The target was the BON domain protein from Rosistilla.

Target sequence: MITETFATQIDNEPLQIRVDSVIRQHPHLRGMGIRPHAEGQNVVLSGTVRSYFIKQMAQEAVRSVPGADRVDNQIEVHW

Starting nanobody, numbered sequentially along the chain: QVQLQESGGGLVQAGGSLRLSCAASGTTFSILEMGWYRQAPGKEREFVATISRRRDTLYADSVKGRFTISRDNAKNTVYLQMNSLKPEDTAVYYCAVIIKRGGPSMYWGQGTQVTVSS

Predicted starting complex, target first:
């Protein structure tokens, strides 16, 4: 739907704000240095975490956000 | 395929202890990480603890100091020693593992019930 690409205004926050909020409010993701970047309907996750569980949690948390059609998980795992 | 078998759940009084086990089978690939999540009725599933192949550990704040995670790499088995149990620890506990076959993938067990009575 062409009109959907520009109908972000109705009562939606930008995707970037919504994914930032999800990460910041998540009890196991906040403060971990995870950086989401939204571009259109794609979200790129970057940062370094200590656990693949945290990396996977970040992806699942962002995937649940409306408008995040694709998640590219570039988070690195270093013990 | 990948099979996860949890055991060790049950009913225990507050202040008591339980030890959960989870054996992973059905894969020739290395298990990078093993761990536990839990889900109480009406709540979202929450992270409990994880342990890497080199035995680095991470715990949720709510269980630090009371729960200890460990693993036996030869048996592909992860353990959760739960001490000083509280009623709020009541949940279904799920084993989870990360296996790398190309990229890392997470696999889940069926869960084991832990009930802590007051």
């Amino acid at each position: 739907m062409i009109t959907e690409t520009f109908a972000t205004q109705i009562d939606n926050e930008p995707l970037q704000i919504r994914v930032d909020s999800v990460i910041r409010q998540h009890p196991h993701l906040r403060g971990m240095g995870i950086r989401p970047h939204a571009e259109g309907q794609n979200v790129v996750l970057s940062g370094t975490v200590r656990s693949y569980f945290i990396k996977q949690m970040a992806q699942e948390a962002v995937r649940s956000v409306p408008g995040a059609d694709r998640v590219d998980n570039q988070i690195e795992v270093h013990w | 395929q990948v099979q996860l078998q949890e055991s060790g759940g049950g009913l225990v009084q507050a202040g008591g202890s339980l030890r959960l086990s989870c054996a992973a089978s059905g894969t020739t690939f290395s298990i990078l990480e093993m761990g536990w999540y839990r889900q109480a009725p009406g709540k979202e599933r929450e992270f409990v603890a994880t342990i890497s192949r080199r035995r680095d550990t991470l715990y949720a704040d709510s269980v630090k100091g009371r729960f200890t995670i460990s693993r036996d790499n030869a048996k592909n088995t992860v353990y959760l020693q739960m001490n000083s149990l509280k009623p709020e620890d009541t949940a279904v506990y799920y084993c989870a593992v990360i296996i790398k076959r190309g990229g890392p993938s997470m696999y889940w067990g069926q869960g084991t019930q832990v009930t802590v009575s007051s």

All structures and binding changes here were predicted by a computational model, not observed.

## Mutant 1

With tryptophan in place of both Leu32 (CDR1) and Asp56 (CDR2), and aspartate in place of Met106 (CDR3), the binder was predicted to bind far more weakly. Originally, these side chains lay against the target's Tyr52, Trp79, and Phe53 and Gln56, respectively. The mutant could not be placed reliably, and no single mutation could be blamed.

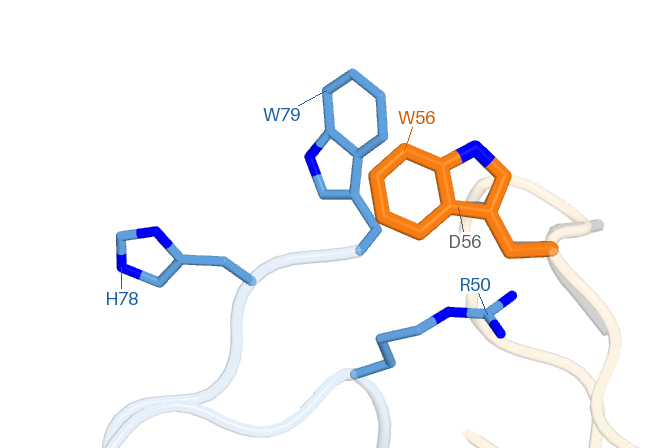
Tryptophan (orange) in place of Asp56 (gray), overlaid on the earlier pose near target Arg50, His78 and Trp79 (blue). Here and below, any dashes link polar atoms that lie close in one sampled model; the text follows the consensus of the predictions, so the two can differ.

## Mutant 2

The model said that phenylalanine in place of Glu33, in CDR1, greatly weakened the interface. The glutamate had hydrogen-bonded to target Ser51 and the Tyr52 backbone, while resting against both and Phe53. A phenyl ring cannot make those bonds, which probably explained why no convincing complex emerged.

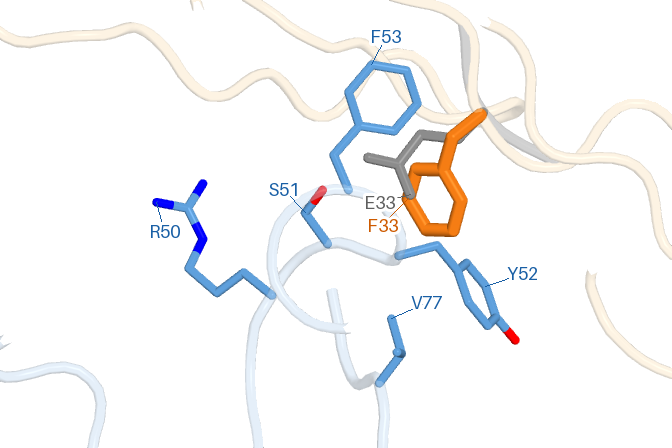
Phenylalanine in place of Glu33, overlaid on the earlier pose near target Ser51, Tyr52 and Phe53.

## Mutant 3

Tyrosine in place of Glu33, with isoleucine in place of Ala96 in CDR3, sent predicted binding sharply down. The pose was uncertain, but tyrosine's hydroxyl may have been a poor substitute for the carboxylate, and isoleucine may have crowded target Phe53, which the alanine had touched.

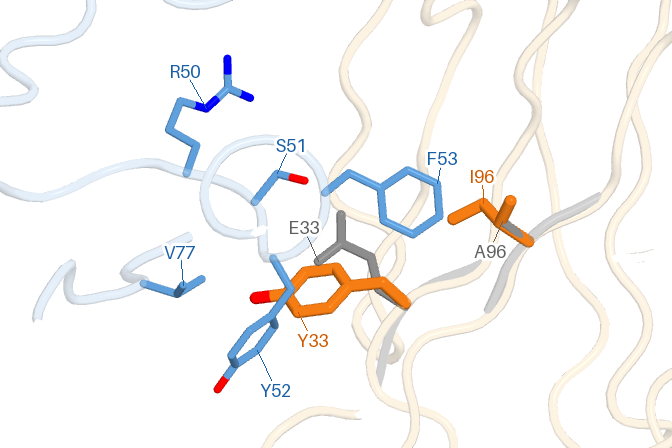
Tyr33 and Ile96, overlaid on the earlier pose near target Ser51, Tyr52 and Phe53.

## Mutant 4

Asparagine in place of Glu33, valine in place of Ala96 and leucine in place of Ile98 (CDR3) gave a large predicted regression. All three original residues had met target Phe53, so even modest changes may have added up. No dependable pose resulted, and the starting design remained the running best.

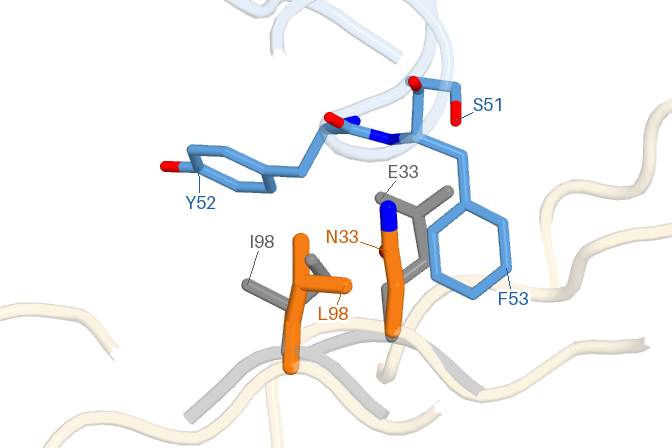
Asn33 and Leu98, overlaid on the earlier pose near target Ser51, Tyr52 and Phe53.

## Mutant 5

All told, the CDR2 mutant with asparagine in place of Ser52 and tyrosine in place of Thr57 was predicted to bind far more strongly, and became the running best. Where serine had lacked a steady partner, asparagine settled against target Trp79. Tyrosine only grazed that ring, and threonine's backbone hydrogen bond to target Arg50 disappeared.

Contacts shifted elsewhere too. The binder's Tyr37 and Arg45 backbone engaged target His28, its Leu58 met target Arg50, and its Phe47 left the interface. The gain could not be assigned to either mutation alone.

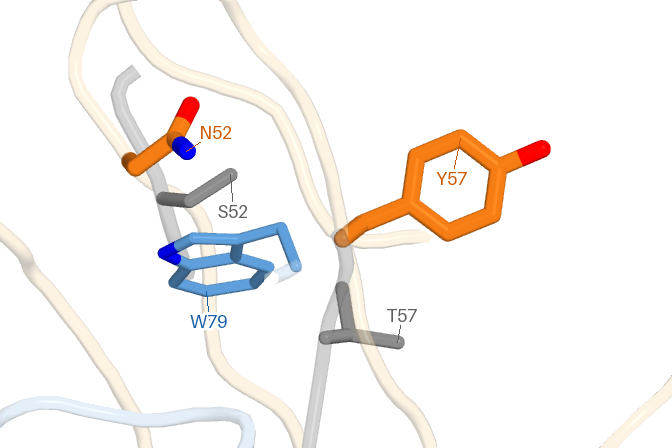
The binder's new Asn52 and Tyr57, with target Trp79.

## Mutant 6

According to the model, leucine in place of both Asn52 and Ile98, plus proline in place of Leu58 (CDR2), severely weakened the interface. The replaced residues had covered target Trp79, Arg50, Tyr52, Phe53 and Gln56. Proline may have distorted the strand, though there was no trustworthy pose to inspect.

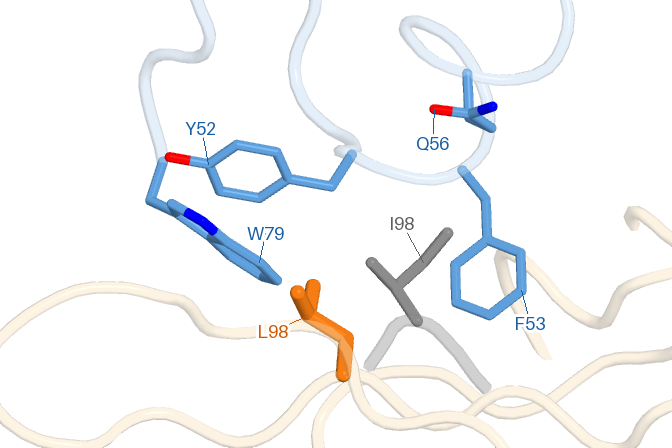
Leucine in place of Ile98, with target Tyr52, Phe53 and Gln56.

## Mutant 7

Leucine in place of Pro104, in CDR3, raised predicted binding and was carried forward. The backbone hydrogen bond to target Gln56 survived, and the leucine added contacts with target Tyr52 and Lys55. Its longer reach presumably buried more nonpolar surface along that helix.

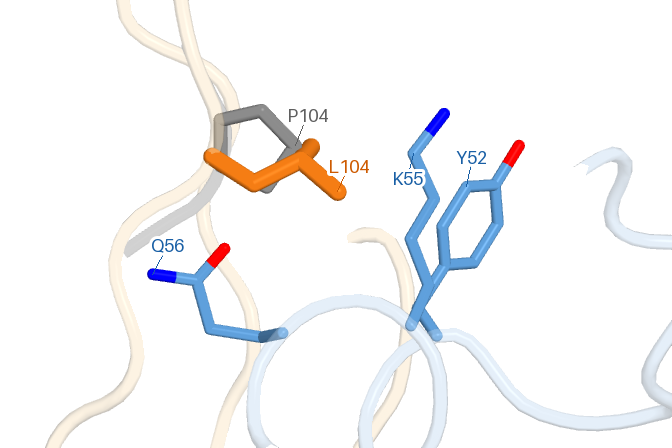
Leucine in place of Pro104, with target Tyr52, Lys55 and Gln56.

## Mutant 8

Threonine back in place of Tyr57, lysine in place of Leu58 and valine in place of Ile98 gave a predicted improvement, and all three were kept. Lysine preserved leucine's packing against target Arg50 and Trp79 and hydrogen-bonded to both backbones, despite the arginine's like charge. Valine retained isoleucine's partners, threonine only brushed Trp79, and the binder's Leu104 gained packing against target Gln56. The new bonds were a plausible cause, but lysine was not introduced alone.

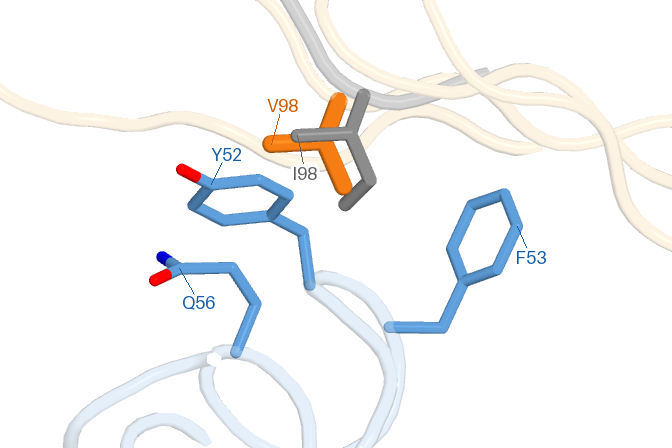
Valine in place of Ile98, with target Tyr52, Phe53 and Gln56.

## Mutant 9

The mutant with aspartate in place of both Lys58 and Lys100, and valine in place of Ile99, was predicted to bind more weakly. Asp58 formed a salt bridge with target Arg50 but gave up lysine's hydrogen bonds and packing. CDR3 positions 99 and 100 had no steady target contact before or after, while the binder's Tyr37 lost target Phe53.

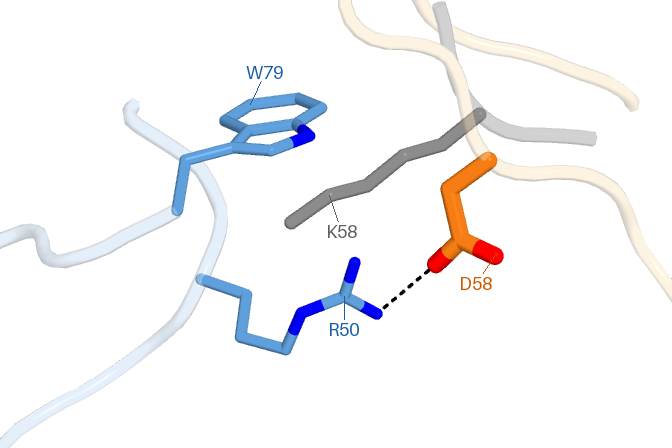
Aspartate in place of Lys58, with target Arg50 and Trp79.

## Mutant 10

The model found that isoleucine in place of Leu32 and proline in place of Val97 (CDR3) greatly weakened the interface. The leucine had leaned on target Tyr52, whereas the valine scarcely reached target Phe53. No reliable pose emerged, perhaps because proline disturbed the strand supporting CDR3.

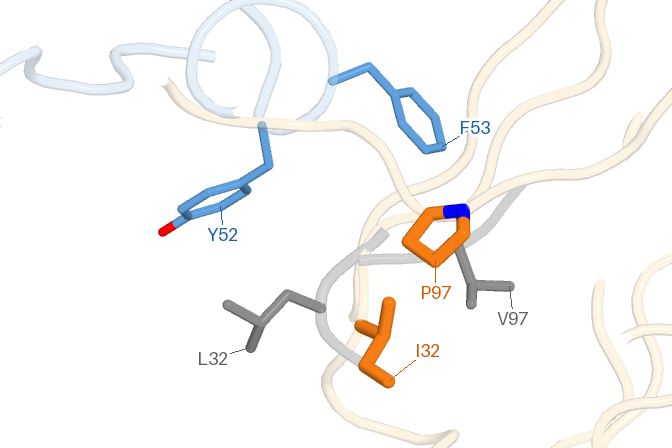
Ile32 and Pro97, overlaid on the earlier pose near target Tyr52 and Phe53.

## Mutant 11

With arginine in place of Val98, predicted binding fell steeply. Valine had nestled among target Tyr52, Phe53 and Gln56. A long, charged side chain probably fitted this largely aromatic patch poorly, and the model could not settle on a complex.

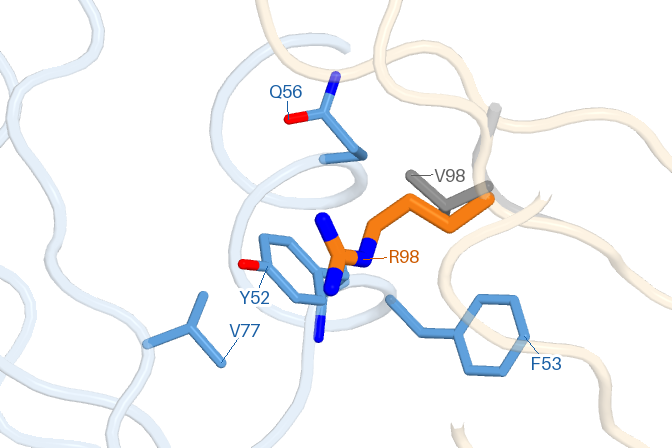
Arginine in place of Val98, overlaid on the earlier pose near target Tyr52, Phe53 and Gln56.

## Mutant 12

Aspartate in place of Lys58, this time alone, was a predicted regression. The salt bridge to target Arg50 formed again, and the binder's Thr50 lost target Phe53. Pairing the charges apparently did not repay the loss of lysine's packing and its hydrogen bonds to the target backbone.

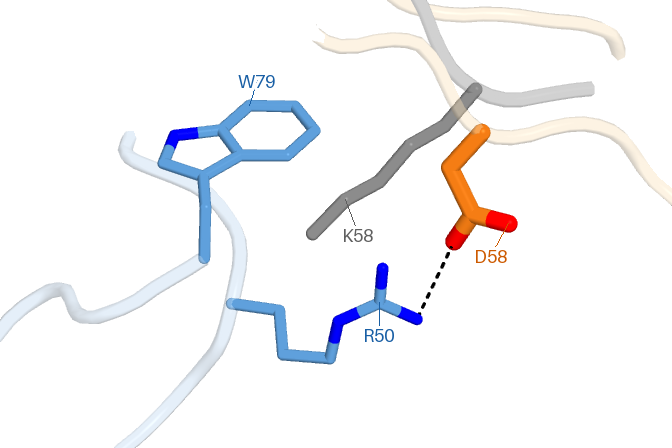
Aspartate in place of Lys58, beside target Arg50 and Trp79.

## Mutant 13

The mutant with leucine in place of Asp56 was predicted to bind about as well as the running best, and was not kept. Both side chains rested against target Trp79, suggesting that this contact did not need a charge.

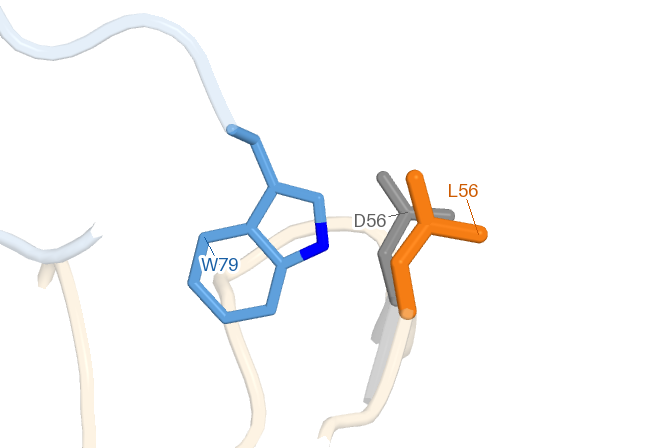
Leucine in place of Asp56, with target Trp79.

## Mutant 14

In the model, methionine in place of both Thr50 (CDR2) and Val98, with serine in place of Leu104, left a much weaker interface. The methionines kept their predecessors' partners, but serine lost leucine's hold on the helix and merely skimmed target Gln56. Hydrogen bonds from the binder's Glu33 to target Ser51, and from its Lys58 to the target's Arg50 backbone, also vanished.

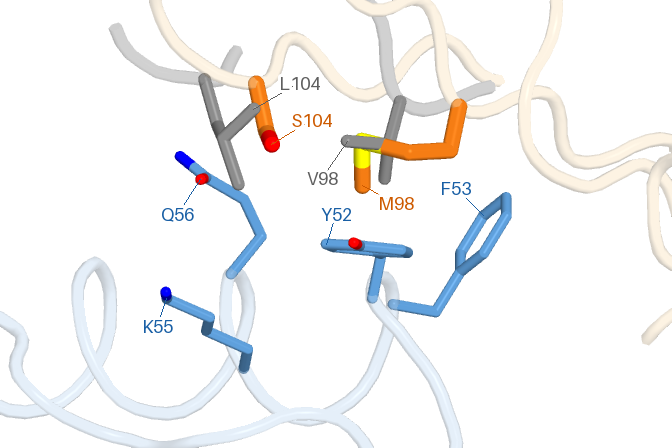
The binder's new Met98 and Ser104, with target Tyr52, Phe53, Lys55 and Gln56.

## Mutant 15

Aspartate in place of Lys58, proline in place of Leu104 and glutamate in place of Ser105 (CDR3) took predicted binding far below the running best. Aspartate again paired with target Arg50, proline touched only target Tyr52, and glutamate lost serine's faint contact with target Gln56. The first two had each fared worse in single comparisons, so their costs probably accumulated.

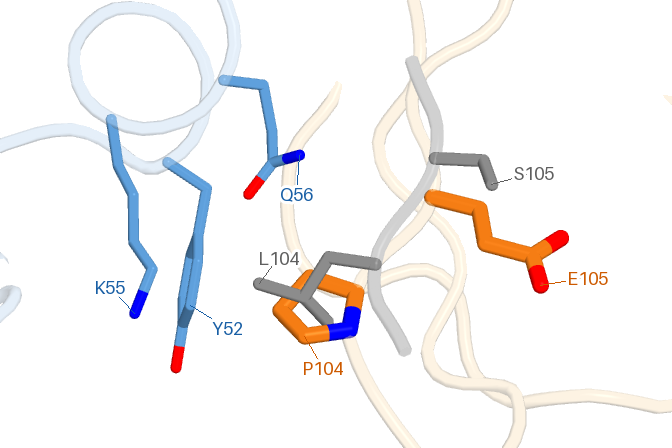
The binder's new Pro104 and Glu105, with target Tyr52, Lys55 and Gln56.

## Mutant 16

Glycine in place of Glu33 and tryptophan in place of Thr50 produced a large computed regression, with no credible pose. Glycine removed the hydrogen-bonding side chain altogether, and tryptophan may have overfilled threonine's space against target Phe53 and Trp79.

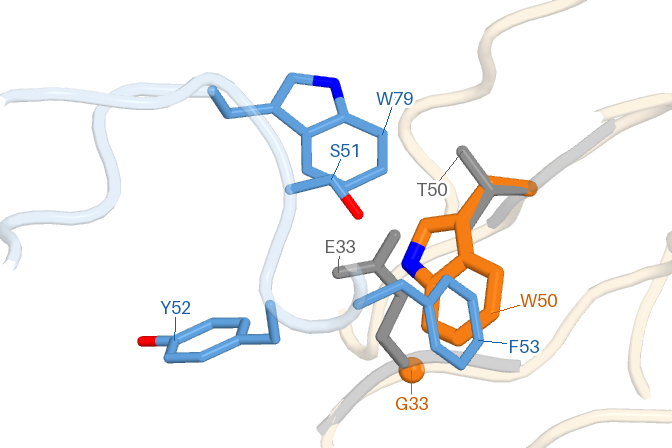
Gly33 and Trp50, overlaid on the earlier pose near target Ser51, Tyr52, Phe53 and Trp79.

## Mutant 17

Taken together, glycine in place of Leu32, serine in place of Thr50 and tyrosine in place of Val98 were predicted to make binding far weaker. Glycine lost target Tyr52, serine hardly reached target Phe53 and Trp79, and tyrosine kept valine's aromatic partners but not target Gln56. The binder's Leu104 also left target Tyr52, so thinner packing was a likely cause.

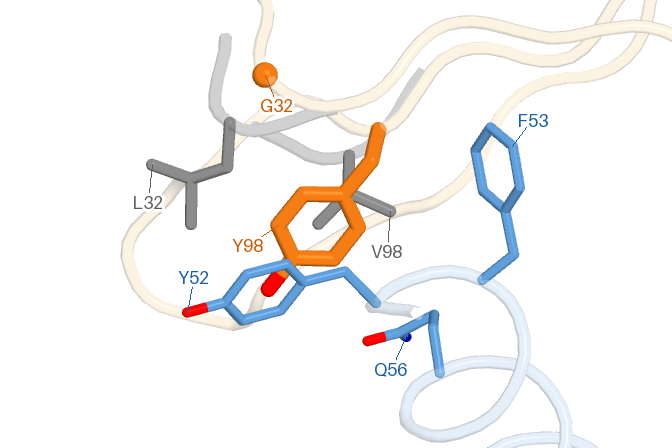
The binder's new Tyr98 and Gly32, with target Tyr52, Phe53 and Gln56.

## Mutant 18

The model said that threonine in place of Ile51 (CDR2), alanine in place of Asn52 and glycine in place of Val97 weakened the interface. Alanine still met target Trp79, and the other two positions stayed marginal, so the contacts did not explain the loss.

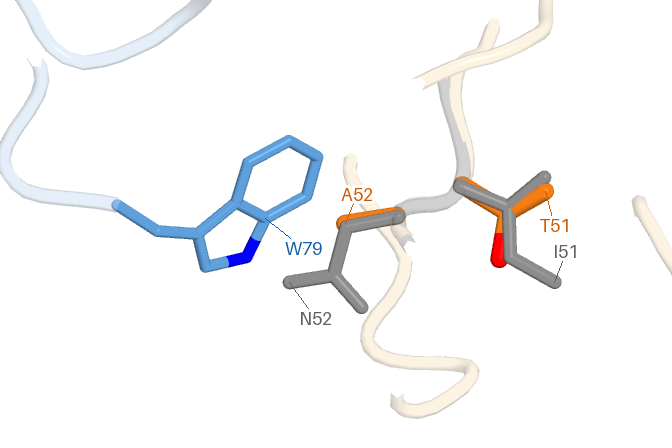
The binder's new Ala52 and Thr51, with target Trp79.

## What the predictions favored

The overall best was mutant 8, predicted to bind far better than the start. It carried asparagine in place of Ser52, lysine in place of Leu58, valine in place of Ile98 and leucine in place of Pro104.

Final sequence: QVQLQESGGGLVQAGGSLRLSCAASGTTFSILEMGWYRQAPGKEREFVATINRRRDTKYADSVKGRFTISRDNAKNTVYLQMNSLKPEDTAVYYCAVVIKRGGLSMYWGQGTQVTVSS

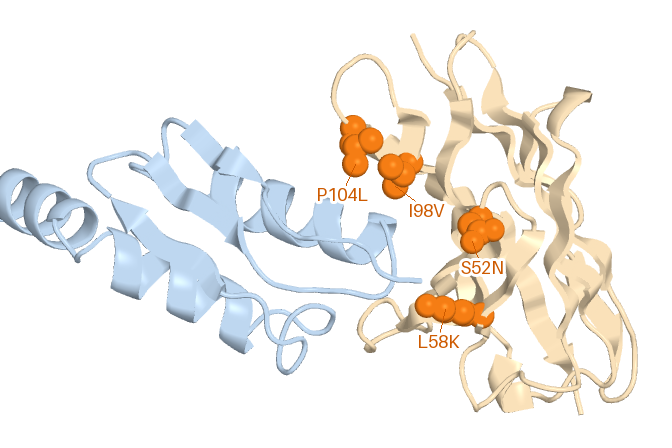
The final complex, with the target pale blue, the binder pale orange and side chains differing from the start as orange spheres.

The predictions favored close packing around the target's Tyr52, Phe53 and Trp79, supported by hydrogen bonds. Against the helix, that meant a binder with glutamate at 33, a compact branched residue such as valine or isoleucine at 98, and leucine at 104. The binder's Leu32, Thr50, Ala96 and Met106 completed this patch, while its framework residues Tyr37, Glu44, Arg45 and Trp108 extended it to target Pro27, His28 and Met57.

Around target Trp79, the favored binder had asparagine at 52 and a lysine at 58 long enough to reach the target backbone. Position 56 accepted either aspartate or leucine.

The predictions argued against replacing the binder's Glu33, putting arginine at 98, or trading Lys58 for an aspartate salt bridge. Prolines at 58 or 97 and smaller side chains at 32 or 50 also looked unfavorable, though these appeared only alongside other mutations.